Q: An aspartate in one of the target's loops is flanked by a lysine and an arginine from the starting antibody Fv. The target is a DUF6455 domain-containing protein from Rhodobacterales, with this sequence: MGLMRKLSDSADLVNGMSQRLGIDQAARLARDPEGEARRLMQMVSRCAGCLAQGACGDLQARHDQLATCPVYCENKACFDGLTPRI

The starting Fv is: VH: QVHLVQSGSELKKPGASVKVSCKASGYNLIIPSMKWVRQAPGQGLEWMGWIRTNTGEPAYAQGFTGRFVFSLDTSVDTAFLEISSLKTEDTGIYYCATTPSPKKFKSPDDSDDKEVWGRGTLVTVSS VL: QSVLTQPPSASGTPGQSVNISCSGSSSNFGGDYLYWYQQLPGTAPKLLIYRADRRDSGVPDRFSGSKSDTSASLAISGLRSEDEADYYCATLDSSNTIRLFGGGTKLTVL

Structure prediction before any mutation:
Amino acid sequence: MGLMRKLSDSADLVNGMSQRLGIDQAARLARDPEGEARRLMQMVSRCAGCLAQGACGDLQARHDQLATCPVYCENKACFDGLTPRI
Amino acid sequence: QVHLVQSGSELKKPGASVKVSCKASGYNLIIPSMKWVRQAPGQGLEWMGWIRTNTGEPAYAQGFTGRFVFSLDTSVDTAFLEISSLKTEDTGIYYCATTPSPKKFKSPDDSDDKEVWGRGTLVTVSS
Amino acid sequence: QSVLTQPPSASGTPGQSVNISCSGSSSNFGGDYLYWYQQLPGTAPKLLIYRADRRDSGVPDRFSGSKSDTSASLAISGLRSEDEADYYCATLDSSNTIRLFGGGTKLTVL
């Protein structure tokens, strides 16, 4: 039960961060369902090992939109690769 | 600190258009989006939606997907709300708001971001 | 009707505590994203509480929030005459990107 809650909380945080960073998850899923599912599973797994989930949740509650992923995020490298850039 | 300066009051007739501006100023902070809120006279608050500043992508709340357009002019750090085909029920105060962020969130303890609101722009639509 | 229901009014006397309630269905209240706003007469709204019980920067600790599955409460201790204002709860919409306000509660300090 604790692992299932941890995975569920982690999925919520990954999805919430994607939304705030402007990553179009629906378009990505439509283009490559299998690849996006694999990426999500990897990101959720990394987030589940994160010690700062509480702070991440607080950040997401304050910011409907974010320009950049927090430096302390275990998924920062992945999010930076997905975030639209000029 | 970020300050939001909104354009002055507008008096319009039904069928006209109006464009409200919201100019942001402040040092060393990023404005990820601009949010818009409507308040009719004597009524509560309604979130209208937001516009993302780095892409110009808007999102509109239910009920605001027609005559309402958010836009940006990043050269002057200004967001705009345009309302076309004005109706008398569009009368109200229109606020802009944002939560500025630092360029980096270095630590989980970085939590001092404050939501900032403009003073509001009164739009009156009357025959 | 609003997704979130607030009593239209509340009252208290200086120095006392008051609670302002906000209720919704479990489908609209299932997340952590519950906000409280204060609007003083003639001014823009000010965020007081986010994530049900977190104070925004600069908000005095006499303002506090709590939440259950279907209801939330804003508590104001040490009530002052300058606390007389409209108070709004808010949550996120089904897309998790746009806030939705309750109908507001007018607090009178007697």

How do they meet?

A: Every structure and binding outcome here is computed by a model, not measured. Numbering is sequential along each chain, and residues with no chain label are the target's.

That aspartate, D64, forms salt bridges with heavy-chain K35 and light-chain R99. The heavy chain covers neighbouring H63, Q65 and L66, while the light chain meets a helix bearing D58, A61 and R62. Each design is made from and compared with the parent, the best design so far.

Q: Do the swaps heavy-chain S101R and D113N raise predicted affinity?

A: No, they reduce it. In CDR-H3, the new arginine packs on H63 and hydrogen-bonds to T68, which the serine did not reach. But the asparagine trades the aspartate's hold on H63 for a backbone hydrogen bond with R62, and light-chain R99 loses its salt bridge. Those losses may outweigh the gains.

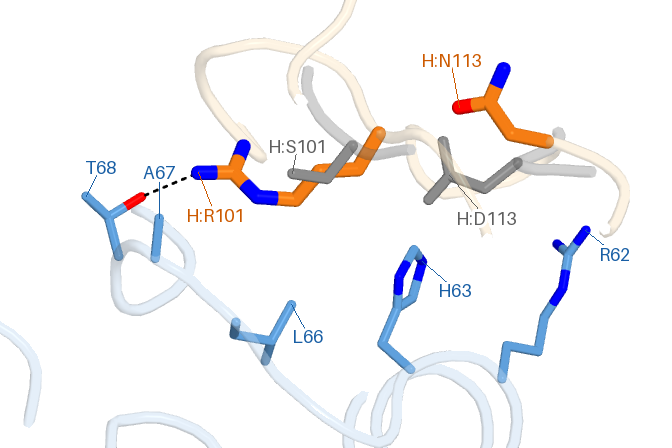
Heavy-chain D113N and S101R near R62, H63 and T68, with old side chains gray, new ones orange and target residues blue. Here and below, any dashes link polar atoms that lie close in one sampled model; only those that persist from model to model count as bonds in the text.

Q: Is heavy-chain S111Y with light-chain R54K predicted to improve on the parent?

A: No, they are roughly equal, so the parent stays. The lysine in CDR-L2 keeps the arginine's salt bridge to D58, suggesting either positive side chain serves. The serine only grazed R62, and the tyrosine finds no lasting contact.

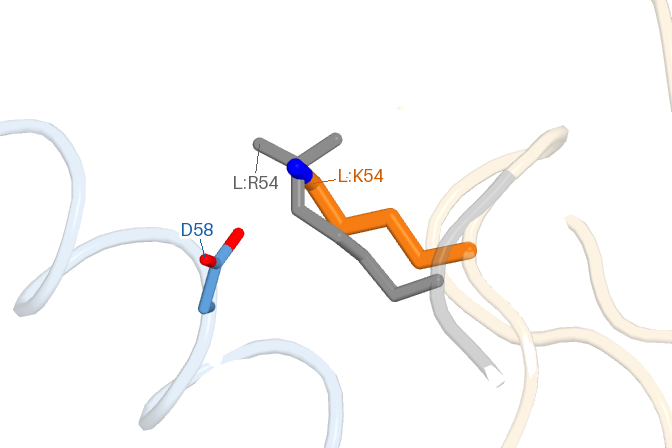
Light-chain R54K beside D58.

Q: In which direction do heavy-chain T55I and light-chain R99N push predicted binding?

A: Downward. The isoleucine in CDR-H2 merely brushes P84, R85 and I86, adding little over threonine. The short, neutral asparagine in CDR-L3 gives up the salt bridge to D64, which is the likelier cost.

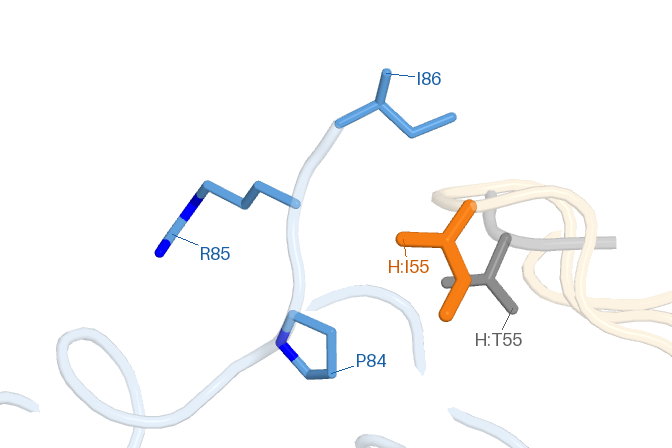
Heavy-chain T55I near P84, R85 and I86.

Q: If I introduce heavy-chain S33T and light-chain R99S, does predicted binding go down?

A: Yes, it drops sharply. There is no reliable model of the complex, so the new contacts are unknown. In the parent, this CDR-H1 serine lies against Q65, where an extra methyl might crowd, and the arginine supplies a charge for D64 that serine cannot.

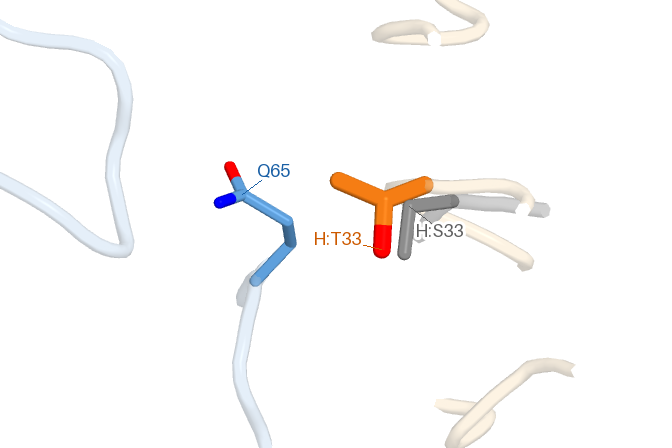
Heavy-chain S33T beside Q65, with the variant laid onto the parent's pose.

Q: Should light-chain Y35F with R99G be expected to bind worse than the parent?

A: Yes, the prediction is far worse. Phenylalanine lacks the hydroxyl that bonded this CDR-L1 position to the backbone of A61, and its ring hardly meets that residue. Glycine removes the salt bridge to D64. Two polar anchors go together, so their costs cannot be separated.

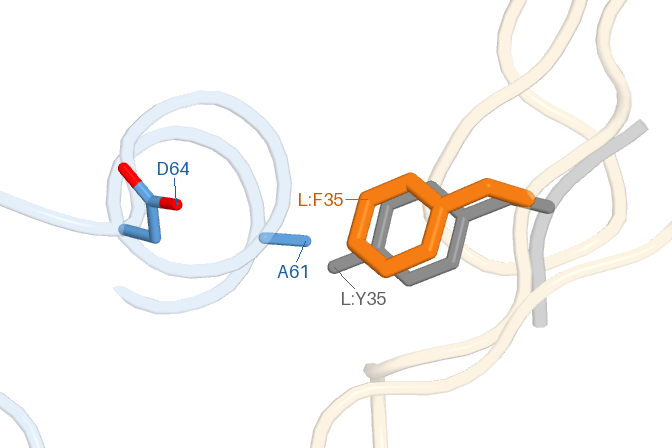
Light-chain Y35F with A61 and D64.

Q: Were the binder to carry heavy-chain P58Q and light-chain D56E, how would it fare?

A: It is predicted to do better, and becomes the parent. Heavy-chain position 58, in CDR-H2, has no stable contact before or after. The longer glutamate in CDR-L2 just reaches R62, a compatible charge. Heavy-chain S33 replaces heavy-chain R52 in hydrogen-bonding to Q65, while heavy-chain D113 lets go of H63. These shifts do not clearly explain the gain.

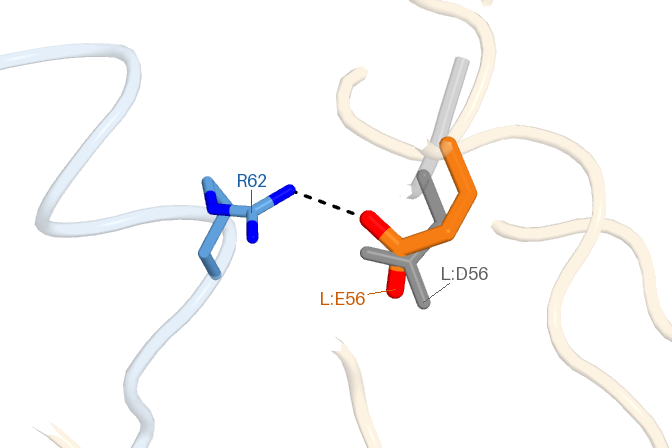
Light-chain D56E near R62.

Q: Do heavy-chain R52A and light-chain Y50L bring a predicted gain in affinity?

A: No, a large loss. The CDR-H2 arginine hydrogen-bonded to the backbones of R20 and L66, whereas alanine only packs on Q65. Heavy-chain K35 also loses its salt bridge to D64. The leucine, a framework residue, keeps the tyrosine's packing on R62 and adds A61, so suspicion falls on the alanine.

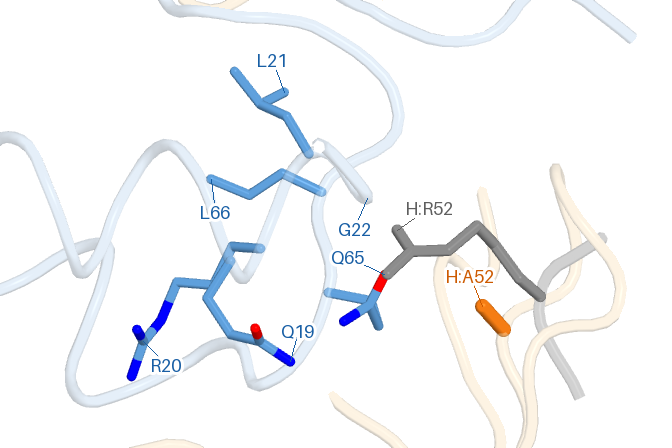
Heavy-chain R52A near R20, Q65 and L66.

Q: Does the model favor heavy-chain P108I with light-chain Y50H over the parent?

A: No, it is a step backward. The isoleucine in CDR-H3 adds A55 to the proline's contacts with A52 and Y72. The histidine still packs on R62 and now hydrogen-bonds to D58, but light-chain R51 loses its salt bridge there. A charge pair may have been traded for something weaker, or the loop may miss proline's rigidity.

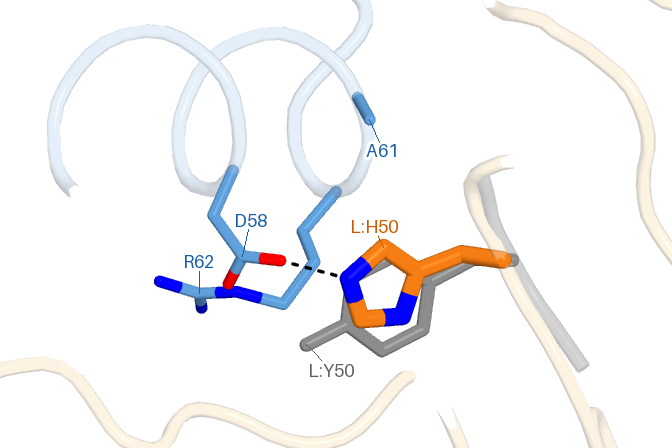
Light-chain Y50H among D58, A61 and R62.

Q: Which way do heavy-chain F105Y and light-chain L92H move computed binding?

A: Upward, and both carry forward. The CDR-H3 tyrosine keeps the packing on L59 and P70 and the backbone pairing with V71, exchanges L66 for Y72, and adds a hydrogen bond to H63. In CDR-L3, the leucine scarcely reached D64, while histidine packs against it and hydrogen-bonds. Each puts a polar group beside a polar partner, so either or both could be helping.

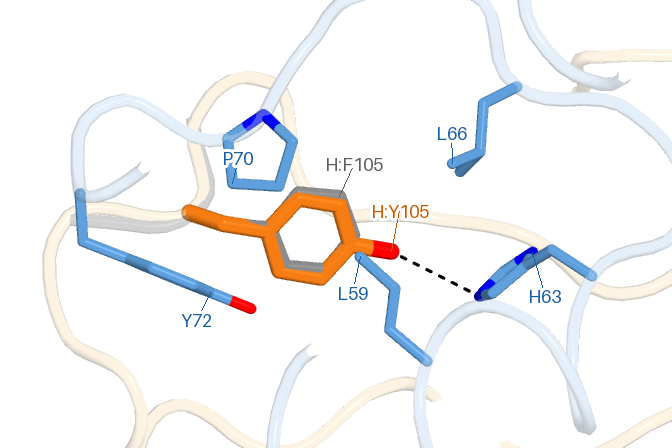
Heavy-chain F105Y among L59, H63, L66, P70 and Y72.

Q: With heavy-chain R52E and K106R, does modelled binding fall?

A: Yes, steeply, and no trustworthy pose emerges. The parent's CDR-H3 lysine only skims V71 and Y72, and arginine preserves its charge. The charge reversal is the stronger suspect, since glutamate cannot donate the hydrogen bond that the parent's arginine gives to the R20 backbone.

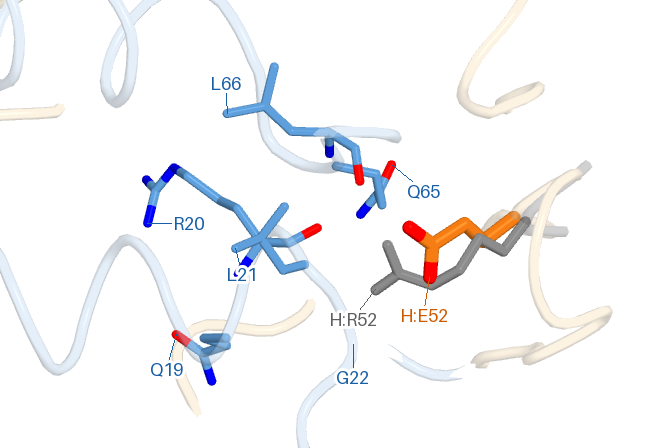
Heavy-chain R52E near R20 and Q65, with the variant laid onto the parent's pose.

Q: Is weaker binding predicted for light-chain Y50L with S95T?

A: No, it is about the same, and neither swap is kept. The leucine loses a hydrogen bond to R62 but packs on A61 and R62. The CDR-L3 threonine retains the serine's backbone bond with Q19. Leucine seems tolerated here, which strengthens the case against heavy-chain R52A in their earlier pairing.

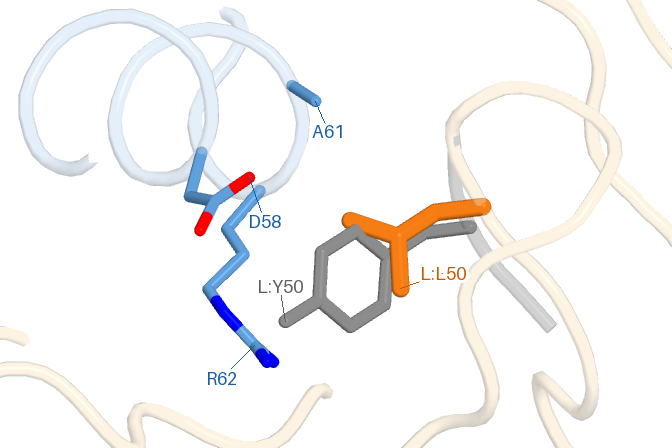
Light-chain Y50L beside D58, A61 and R62.

Q: How would heavy-chain K35R with light-chain R99Y compare with the parent?

A: Far worse, by prediction. The new CDR-H1 arginine packs on D64 but, although positive, does not reproduce the lysine's salt bridge. The tyrosine makes no stable contact, and light-chain H92 loses its hydrogen bond. Leaving D64 without these partners probably explains the fall.

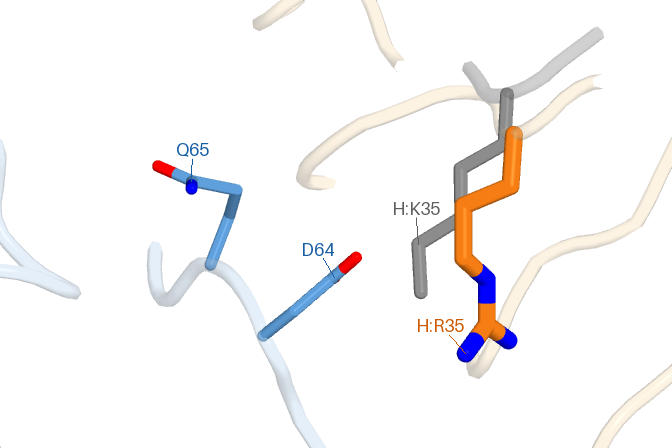
Heavy-chain K35R beside D64 and Q65.

Q: Are heavy-chain S101F and light-chain R99Q predicted to increase affinity?

A: No, they lower it greatly. Where serine only brushed H63, phenylalanine packs on L59, H63, L66, T68 and P70, but heavy-chain Y105 loses its bond to H63. Glutamine offers D64 a neutral hydrogen bond in place of a salt bridge. The added packing apparently cannot make up for these losses, or itself crowds the site.

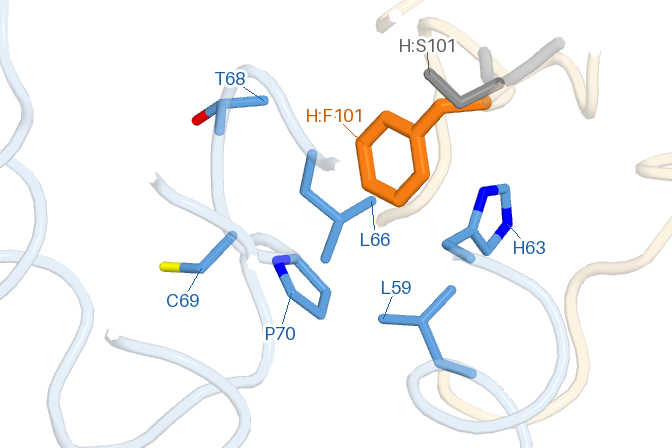
Heavy-chain S101F among L59, H63, L66, T68 and P70.

Q: Is heavy-chain R52K with light-chain R51K a predicted improvement?

A: No, it falls behind the parent. The heavy-chain lysine still bonds to the R20 backbone and adds those of L21 and L66. The CDR-L2 lysine keeps the salt bridge to D58, though it leaves G57. However, heavy-chain P32 and S33 loosen their hold on Q65, so preserving charge may not preserve the surrounding fit.

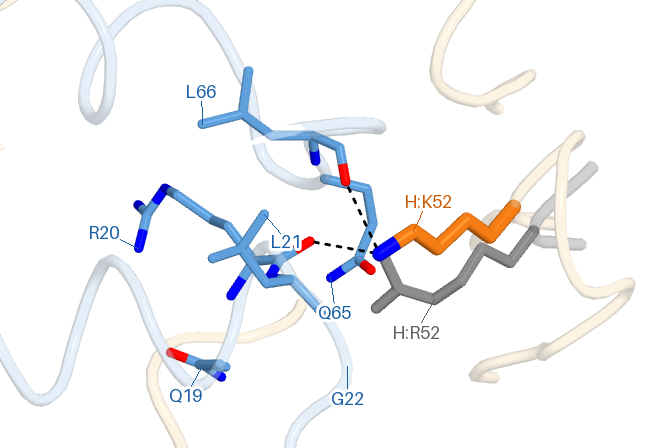
Heavy-chain R52K near R20, L21, Q65 and L66.

Q: Where do heavy-chain R52D and light-chain R51K take predicted binding?

A: A long way down. The light-chain lysine again pairs with D58. The aspartate hydrogen-bonds to Q65 but loses the R20 backbone. Only heavy-chain position 52 differs from the previous design, so aspartate is the poorer choice there, plausibly because backbone carbonyls need a donor.

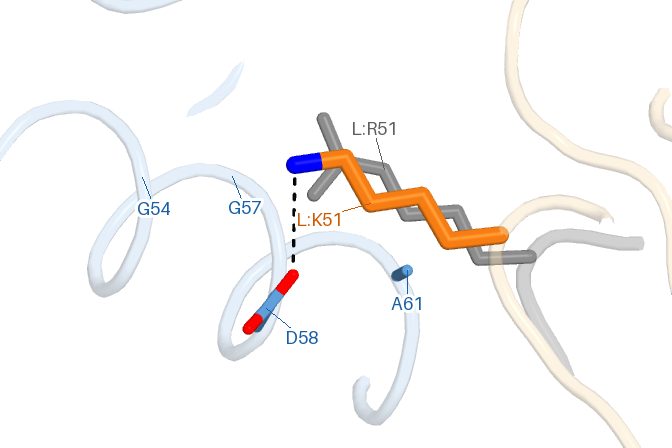
Light-chain R51K near G57, D58 and A61.

Q: If I make heavy-chain K104E and light-chain T97S, does computed binding decline?

A: No, it rises, and this becomes the parent. The CDR-H3 glutamate packs on V71, which the lysine was only grazing. The CDR-L3 serine hydrogen-bonds to Q19, where threonine simply packed. Light-chain R99 gains a bond to the A61 backbone, although light-chain H92 loses its bond to D64. The smaller serine may let the loop settle closer, but neither swap can be credited alone.

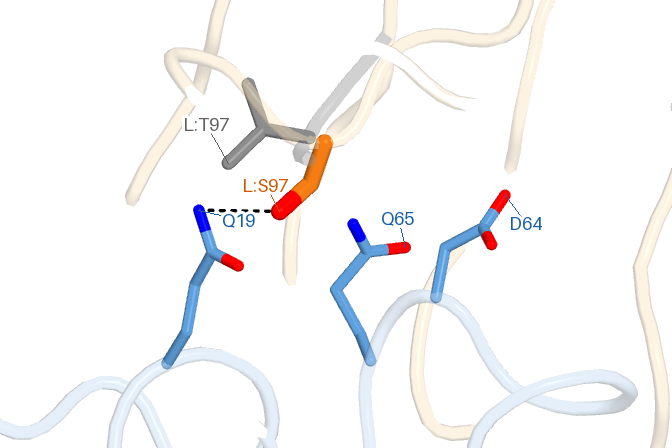
Light-chain T97S with Q19, D64 and Q65.

Q: Should heavy-chain T99K with S107K be expected to weaken binding?

A: No, the prediction is about level, and the parent stays. In CDR-H3, the threonine hydrogen-bonded with R62 and H63, and its replacement loses those bonds and brings a positive charge near R62. Heavy-chain D112 may compensate by forming a salt bridge with R62 and taking over H63 from heavy-chain D113. Heavy-chain position 107 just skims Y72 either way.

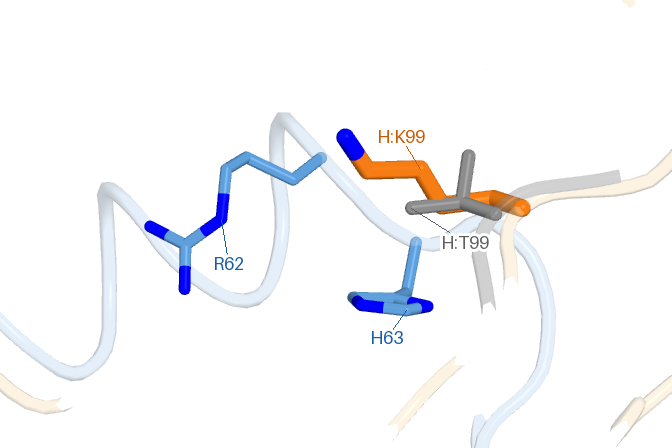
Heavy-chain T99K beside R62 and H63.

Q: How would a binder carrying heavy-chain W50Q and D113N fare?

A: It is predicted to be far worse. The broad CDR-H2 tryptophan lay against Q65, which glutamine hardly reaches, and heavy-chain S33 loses its bond there too. The asparagine again abandons H63 for a backbone bond with R62. Both sides of the D64 loop lose support, which may explain the size of the drop.

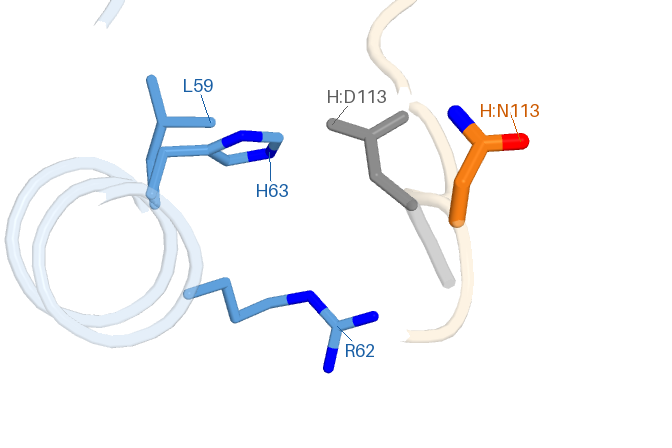
Heavy-chain D113N near L59, R62 and H63.

Q: Which design is best overall?

A: The one carrying heavy-chain P58Q, K104E and F105Y with light-chain D56E, L92H and T97S. It is predicted to bind far better than the start, with a confidently modelled interface. Its sequence is: VH: QVHLVQSGSELKKPGASVKVSCKASGYNLIIPSMKWVRQAPGQGLEWMGWIRTNTGEQAYAQGFTGRFVFSLDTSVDTAFLEISSLKTEDTGIYYCATTPSPKEYKSPDDSDDKEVWGRGTLVTVSS VL: QSVLTQPPSASGTPGQSVNISCSGSSSNFGGDYLYWYQQLPGTAPKLLIYRADRRESGVPDRFSGSKSDTSASLAISGLRSEDEADYYCATHDSSNSIRLFGGGTKLTVL

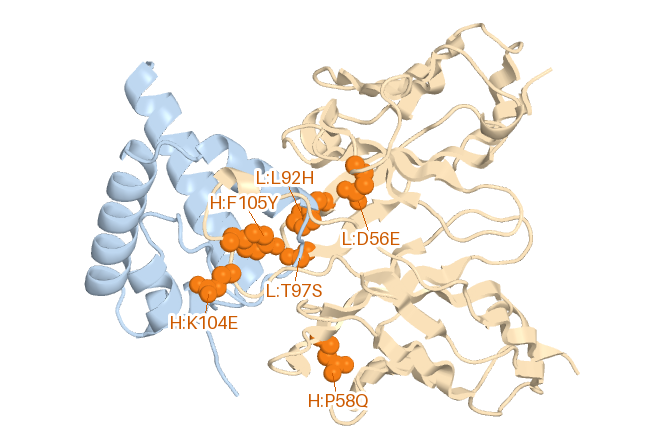
The final complex, with the target pale blue, the binder pale orange and side chains that differ from the start as orange spheres.

Q: What does this target want from a binder?

A: The predictions favor positive partners for its aspartates: heavy-chain K35 and light-chain R99 at D64, and light-chain R51 and R54 at D58, with lysine tolerated at light-chain 54. Every design replacing light-chain R99 fares worse, though always alongside another swap. They also favor a long, positive hydrogen-bond donor at heavy-chain 52, preferably arginine, facing the backbone around R20.

Aromatic rings supply much of the packing: heavy-chain W50 on Q65, heavy-chain Y105 on L59, P70 and Y72, and light-chain Y35 on A61. The best design pairs these with polar contacts, from heavy-chain Y105 and D113 to H63 and from light-chain S97 to Q19, and sets light-chain H92 against D64.

The predictions argue against acids or alanine at heavy-chain 52, neutral residues at light-chain 99, and asparagine at heavy-chain 113. Extra bulk at heavy-chain 101 or 108 shows no benefit in these pairings, where the added contacts come with the loss of a salt bridge.